Biochemist: The target is a lipoprotein from Pseudomonadaceae, and the binder is a nanobody, numbered sequentially along its chain.

Target sequence: MDGNNKFFWYALLAGTVALSGCTSLLQGQQYLFPRPDEPSATVRLAYEHGTTLDAMTFNESGCYAGFTPLPNTDGLIEAPVAVGKELVLTYRRVLADSVCQIPFSFTPQEGATYILKSGFWSESRTGILPIFTRDQHYCGLGVIKKIGTQESVEPVQQLHIKTGFACLRFVRQEQ

Starting nanobody: DVQLQASGGGSVQAGGSLRLSCVASQNIVSIFVMGWYRQVPGSQRERVALIVGGSTIYAGSVEGRFTISRDNAKNSIYLQMNNLKPEDSAVYYCRAIDNGSYWGQGTQVTVSS

The two are predicted to dock like this:
Amino acid sequence: MDGNNKFFWYALLAGTVALSGCTSLLQGQQYLFPRPDEPSATVRLAYEHGTTLDAMTFNESGCYAGFTPLPNTDGLIEAPVAVGKELVLTYRRVLADSVCQIPFSFTPQEGATYILKSGFWSESRTGILPIFTRDQHYCGLGVIKKIGTQESVEPVQQLHIKTGFACLRFVRQEQ
Amino acid sequence: DVQLQASGGGSVQAGGSLRLSCVASQNIVSIFVMGWYRQVPGSQRERVALIVGGSTIYAGSVEGRFTISRDNAKNSIYLQMNNLKPEDSAVYYCRAIDNGSYWGQGTQVTVSS
């Protein structure tokens, strides 16, 4: 039953929206990408092995409702996104010995391209005894906003997932 | 490769202030992570303050006293250190992470009682 029944059920729901992606039964509420004639911005990320970038959706109560992977074409994850309202994305990269997962948000501006950069780094930690040295691994994400020839750092809001009564929320990470 | 030049260290009395500077060889808007670490003899370098994709992160011991900032026109980052304590005495290093990890040379900060 590994997804055949789930795949079948979601295909019926998505069939009323035309040729929807059949994997959307596992993804919940779809993010509606703007059409070519609608105001939009572009989100771009060069693909690296193990990487996904998902647009997150929320119901009227602000609870998490689903995700939609941004398409990867020839090693470029790129899609148009809606402007003028908060966009919530989750960057995820899975490697053999580590996982980086960063939910974040910003408000896209019409005509801008948002270029994501990510990476890993480590910091050595020494315990109480000198022989107890270990590396702490971190990952991070940066967003560069490009409009015409102008480039600037987009100040994104990092989020975390807070569980509540029957609701997952993506909330601001406290400073 | 990113080349980093750190400066601004010195000696001050407790409660005093210093401002460290780090100049990068390339446009800092394109650098994924920049910031400051410090090291006392016999210890590992520890994070002091970082800029990660436009957000800032501080070590708990310096939050509220230290401020990291950037000046894109000068390809520089700064660490404003206020209300300095003897425990802040260390060699301070600038770091950049952009397809590799790069370090500047250290600058000594000494805070006397």

Structural biologist: The structures are models, and any gain, loss or preservation of binding is computed rather than measured.

Biochemist: What does F32P, in CDR1, do?

Structural biologist: Predicted affinity rises sharply, and this variant becomes the incumbent. With Phe32 the nanobody has no reliable placement, whereas Pro32 rests against the target's Lys117 and Ser118. Proline is compact and restricts the backbone, so it may shape the loop to fit this strand.

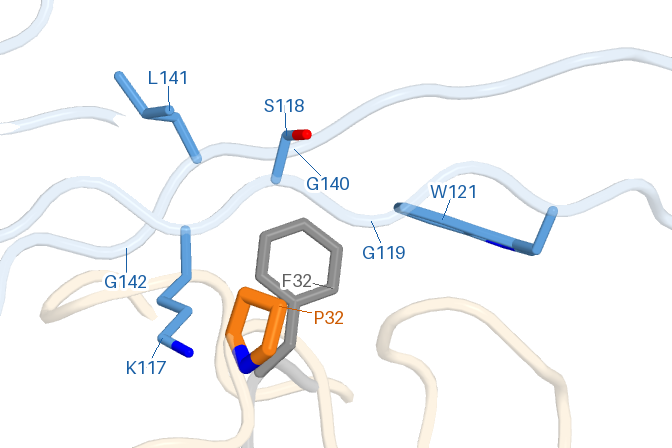
F32P near target Lys117 and Ser118, with the old side chain gray, the new one orange and target residues blue. The close-ups each come from a single predicted structure, whose polar contacts are dashed; a bond that most other predictions lack is treated as absent in the text.

Biochemist: And S30F, in the same loop?

Structural biologist: Computed binding goes up, so Phe30 is carried forward. Ser30 only grazes the target's Lys117 and Ile144, while the phenyl ring lies against Ile144 and Glu151. It probably covers nonpolar surface that serine leaves exposed.

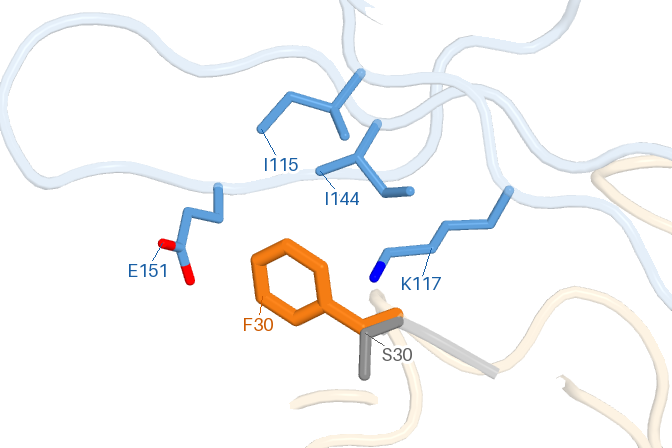
S30F beside target Ile115, Lys117, Ile144 and Glu151.

Biochemist: What about I97F, in CDR3?

Structural biologist: Predicted affinity falls steeply. Ile97 fits against the target's Gly119 and Trp121, but Phe97 leaves the complex without a dependable model. Both are hydrophobic, so the longer, flat ring is probably the wrong shape.

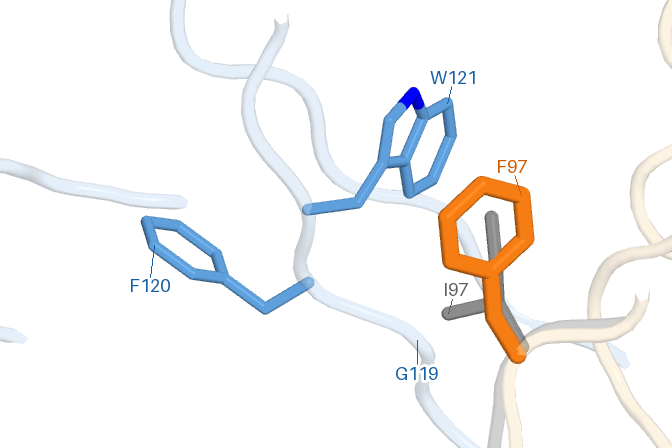
I97F with target Gly119, Phe120 and Trp121.

Biochemist: How does F30G compare with the incumbent?

Structural biologist: Predicted affinity decreases. Gly30 merely brushes the target's Lys117 and Ile144, giving up the ring's packing on Ile144 and Glu151. The binder's Gln44 gains contact with target Ser124, evidently without compensating. As with serine, a small residue seems to leave this patch underused.

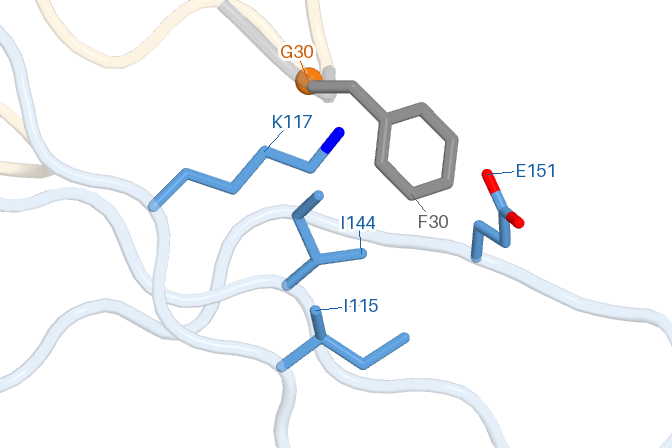
F30G near target Lys117, Ile144 and Glu151.

Biochemist: What happens with P32A?

Structural biologist: Computed binding goes down a long way. Ala32 still meets the target's Lys117 and Ser118, but the binder's Val29 loses contact with target Ser152. That suggests proline also organizes the surrounding loop, which the more flexible alanine may fail to do.

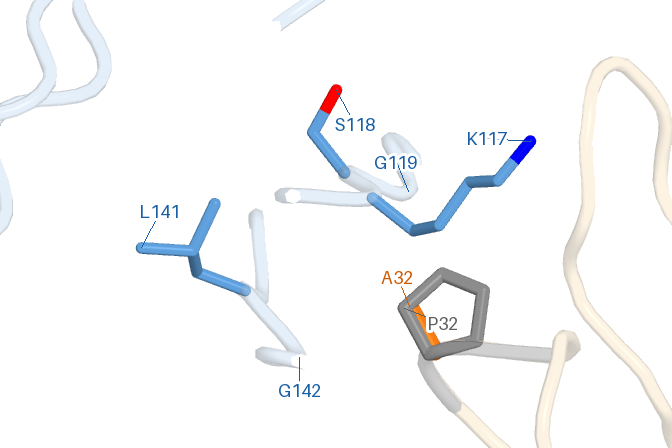
P32A alongside target Lys117, Ser118 and Gly119.

Biochemist: And D98E, in CDR3?

Structural biologist: Predicted affinity is essentially unchanged, and Asp98 stays. Aspartate skims target Ser118, Gly119 and Phe120; the longer glutamate skims Lys117 instead. Both appear peripheral. The binder's Arg95 gains a hydrogen bond to the backbone of target Ser122, with no net benefit.

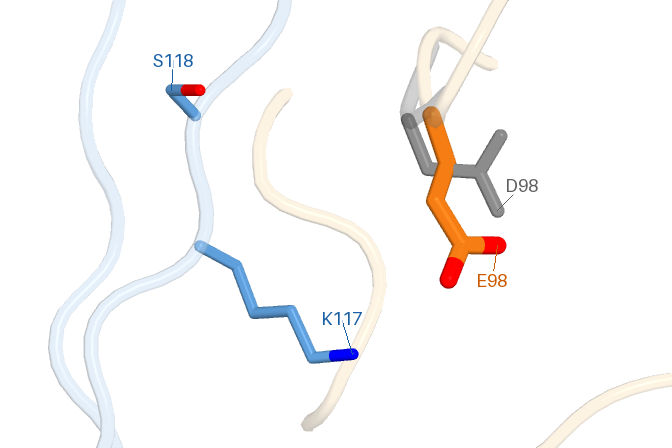
D98E near target Lys117 and Ser118.

Biochemist: What does G54M do in CDR2?

Structural biologist: Computed binding holds about steady, so the incumbent stands. Gly54 hardly reaches the target's Val153, whereas Met54 lies against Val153 and Pro155, and the binder's Val29 also picks up Val153. The contacts don't explain why this extra packing brings no gain.

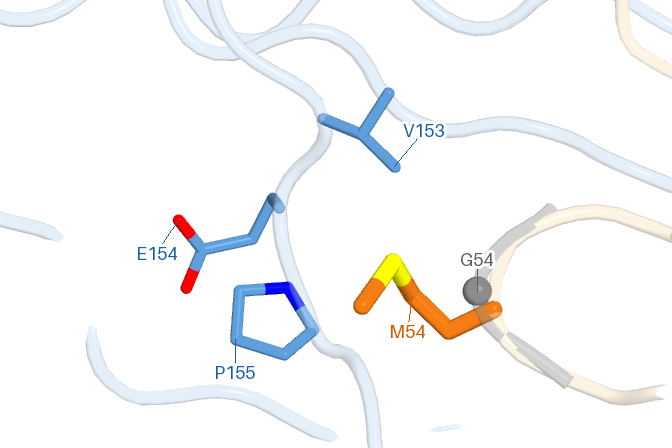
G54M with target Val153, Glu154 and Pro155.

Biochemist: What about R95S, in CDR3?

Structural biologist: Predicted affinity decreases greatly. Arg95 lies against the target's Trp121, and with serine no convincing arrangement emerges. Arginine's long chain and flat, charged tip suit an aromatic ring, and serine is probably too short to substitute.

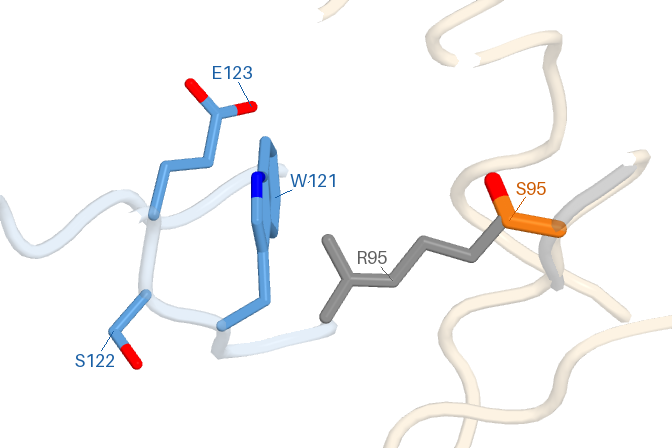
R95S laid onto the earlier design's pose, with target Trp121, Ser122 and Glu123.

Biochemist: How does P32N fare?

Structural biologist: Predicted affinity falls far below the incumbent's. Pro32 sits against target Lys117 and Ser118, while the Asn32 variant cannot be placed with confidence. Asparagine lacks proline's constraint, and its polar amide may be costly to bury.

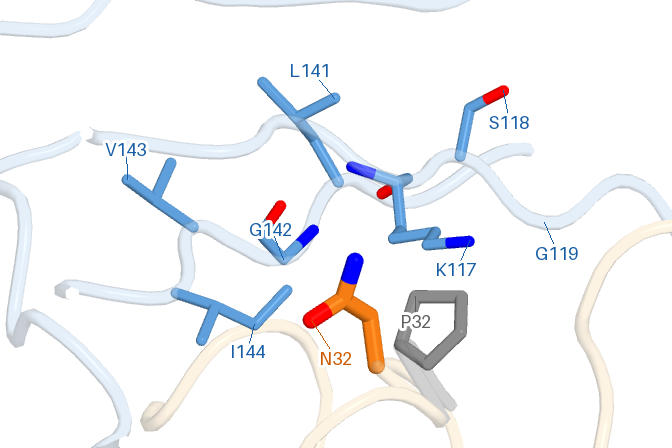
P32N laid onto the earlier design's pose, near target Lys117, Ser118 and Leu141.

Biochemist: And P32W?

Structural biologist: Computed binding goes down heavily. Proline's fit against target Lys117 and Ser118 gives way to an uncertain placement, as with the original phenylalanine. The site seems to have little room for aromatic rings.

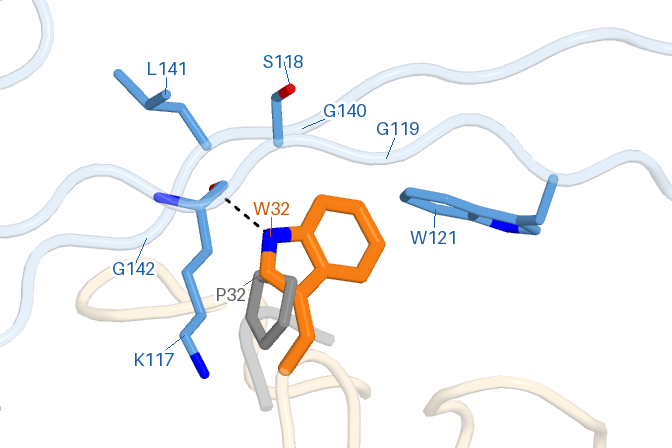
P32W among target Lys117, Ser118, Trp121 and Leu141.

Biochemist: What comes of G53D, in CDR2?

Structural biologist: There is a large fall in predicted affinity. Gly53 lightly touches target Leu141, Gly142 and Val153, and Asp53 yields no trustworthy complex. A charged side chain may be unwelcome beside that nonpolar surface, or the loop may need glycine's backbone freedom.

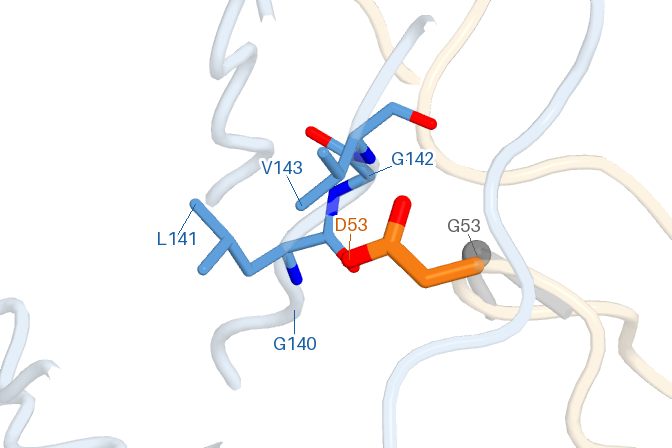
G53D laid onto the earlier design's pose, beside target Gly140, Leu141, Gly142 and Val143.

Biochemist: And L50R, also in CDR2?

Structural biologist: Predicted affinity decreases markedly. Like leucine, Arg50 contacts the target's Trp121, and it adds a salt bridge to Glu123. However, the binder's Arg47 now sits close to target Arg125. That repulsion, and the cost of partly burying a charge, may outweigh the new pairing.

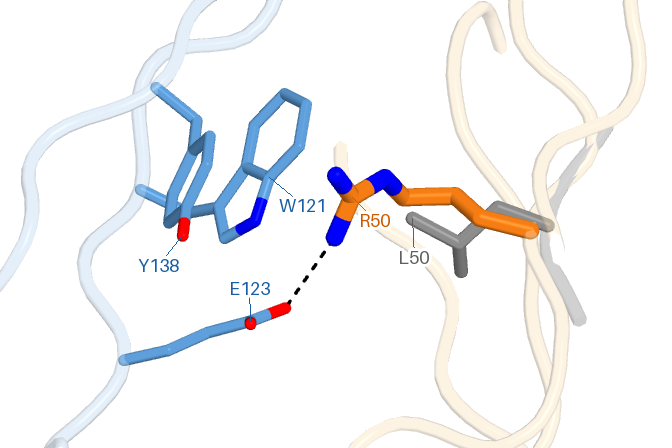
L50R with target Trp121, Glu123 and Tyr138.

Biochemist: What does G54A give?

Structural biologist: Predicted affinity increases, making this variant the incumbent. Glycine's faint touch on target Val153 is replaced by a methyl group resting on Pro155, in a target loop. Methionine reaches Pro155 too, so alanine's advantage may be making contact without a long, flexible side chain to immobilize.

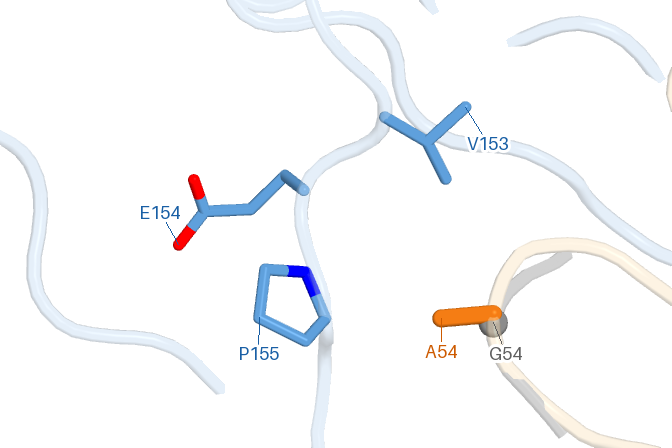
G54A beside target Val153, Glu154 and Pro155.

Biochemist: What does P32A do with Ala54 present?

Structural biologist: Computed binding goes down, though less steeply than before. Ala32 keeps the contacts with target Lys117 and Ser118, and the binder's Phe30 gains one with Lys117. The contacts don't account for the loss, which again hints at proline's control of the backbone.

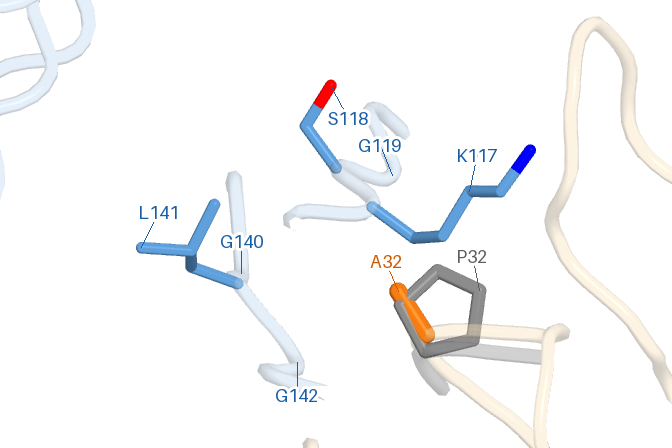
P32A with target Lys117, Ser118, Leu141 and Gly142.

Biochemist: And V33I, in CDR1?

Structural biologist: Predicted affinity stays about level, so Val33 is retained. Valine contacts the target's Trp121, and isoleucine also reaches Gly119 and Gly140. The extra carbon appears tolerated without adding much.

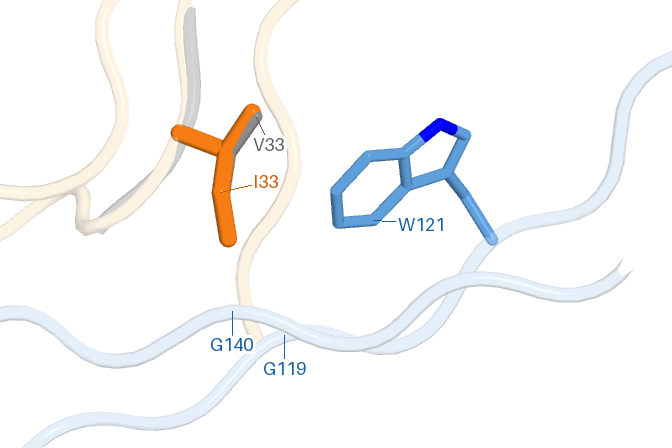
V33I near target Gly119, Trp121 and Gly140.

Biochemist: Which design comes out best overall?

Structural biologist: The one carrying S30F/F32P/G54A. Its predicted affinity is far above the starting design's, and its interface is modelled with confidence.

Final nanobody: DVQLQASGGGSVQAGGSLRLSCVASQNIVFIPVMGWYRQVPGSQRERVALIVGASTIYAGSVEGRFTISRDNAKNSIYLQMNNLKPEDSAVYYCRAIDNGSYWGQGTQVTVSS

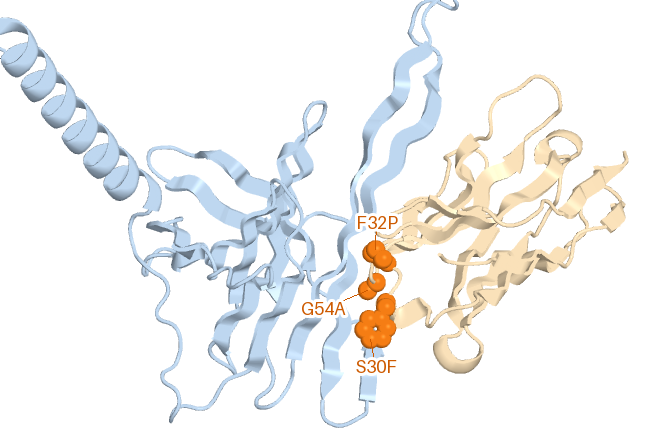
The whole final complex, with the target pale blue, the binder pale orange and side chains that differ from the start as orange spheres.

Biochemist: So what does this target want from a binder?

Structural biologist: The predictions favor close packing across its strands, especially around Trp121, which the binder surrounds with Val33, Leu50, Arg95 and Ile97. They prefer branched aliphatic side chains at 33, 50 and 97, and arginine's reach at 95.

Elsewhere on the binder, they favor proline at 32 against target Lys117 and Ser118, a large hydrophobic ring at 30 over Ile144 and Glu151, glycine at 53, and a small alanine at 54 against Pro155.

In the model, framework residues Tyr37 and Arg47 engage target Glu123 through a hydrogen bond and a salt bridge, respectively. The binder's Val29, Gln44 and Val52 add packing, though none of these positions is tested by mutation.

The predictions argue against aromatic bulk at binder positions 32 and 97, giving up proline's rigidity at 32, shrinking 30 or 95, and introducing a positive charge at 50 or a negative one at 53. Extra contacts alone do not guarantee higher computed affinity.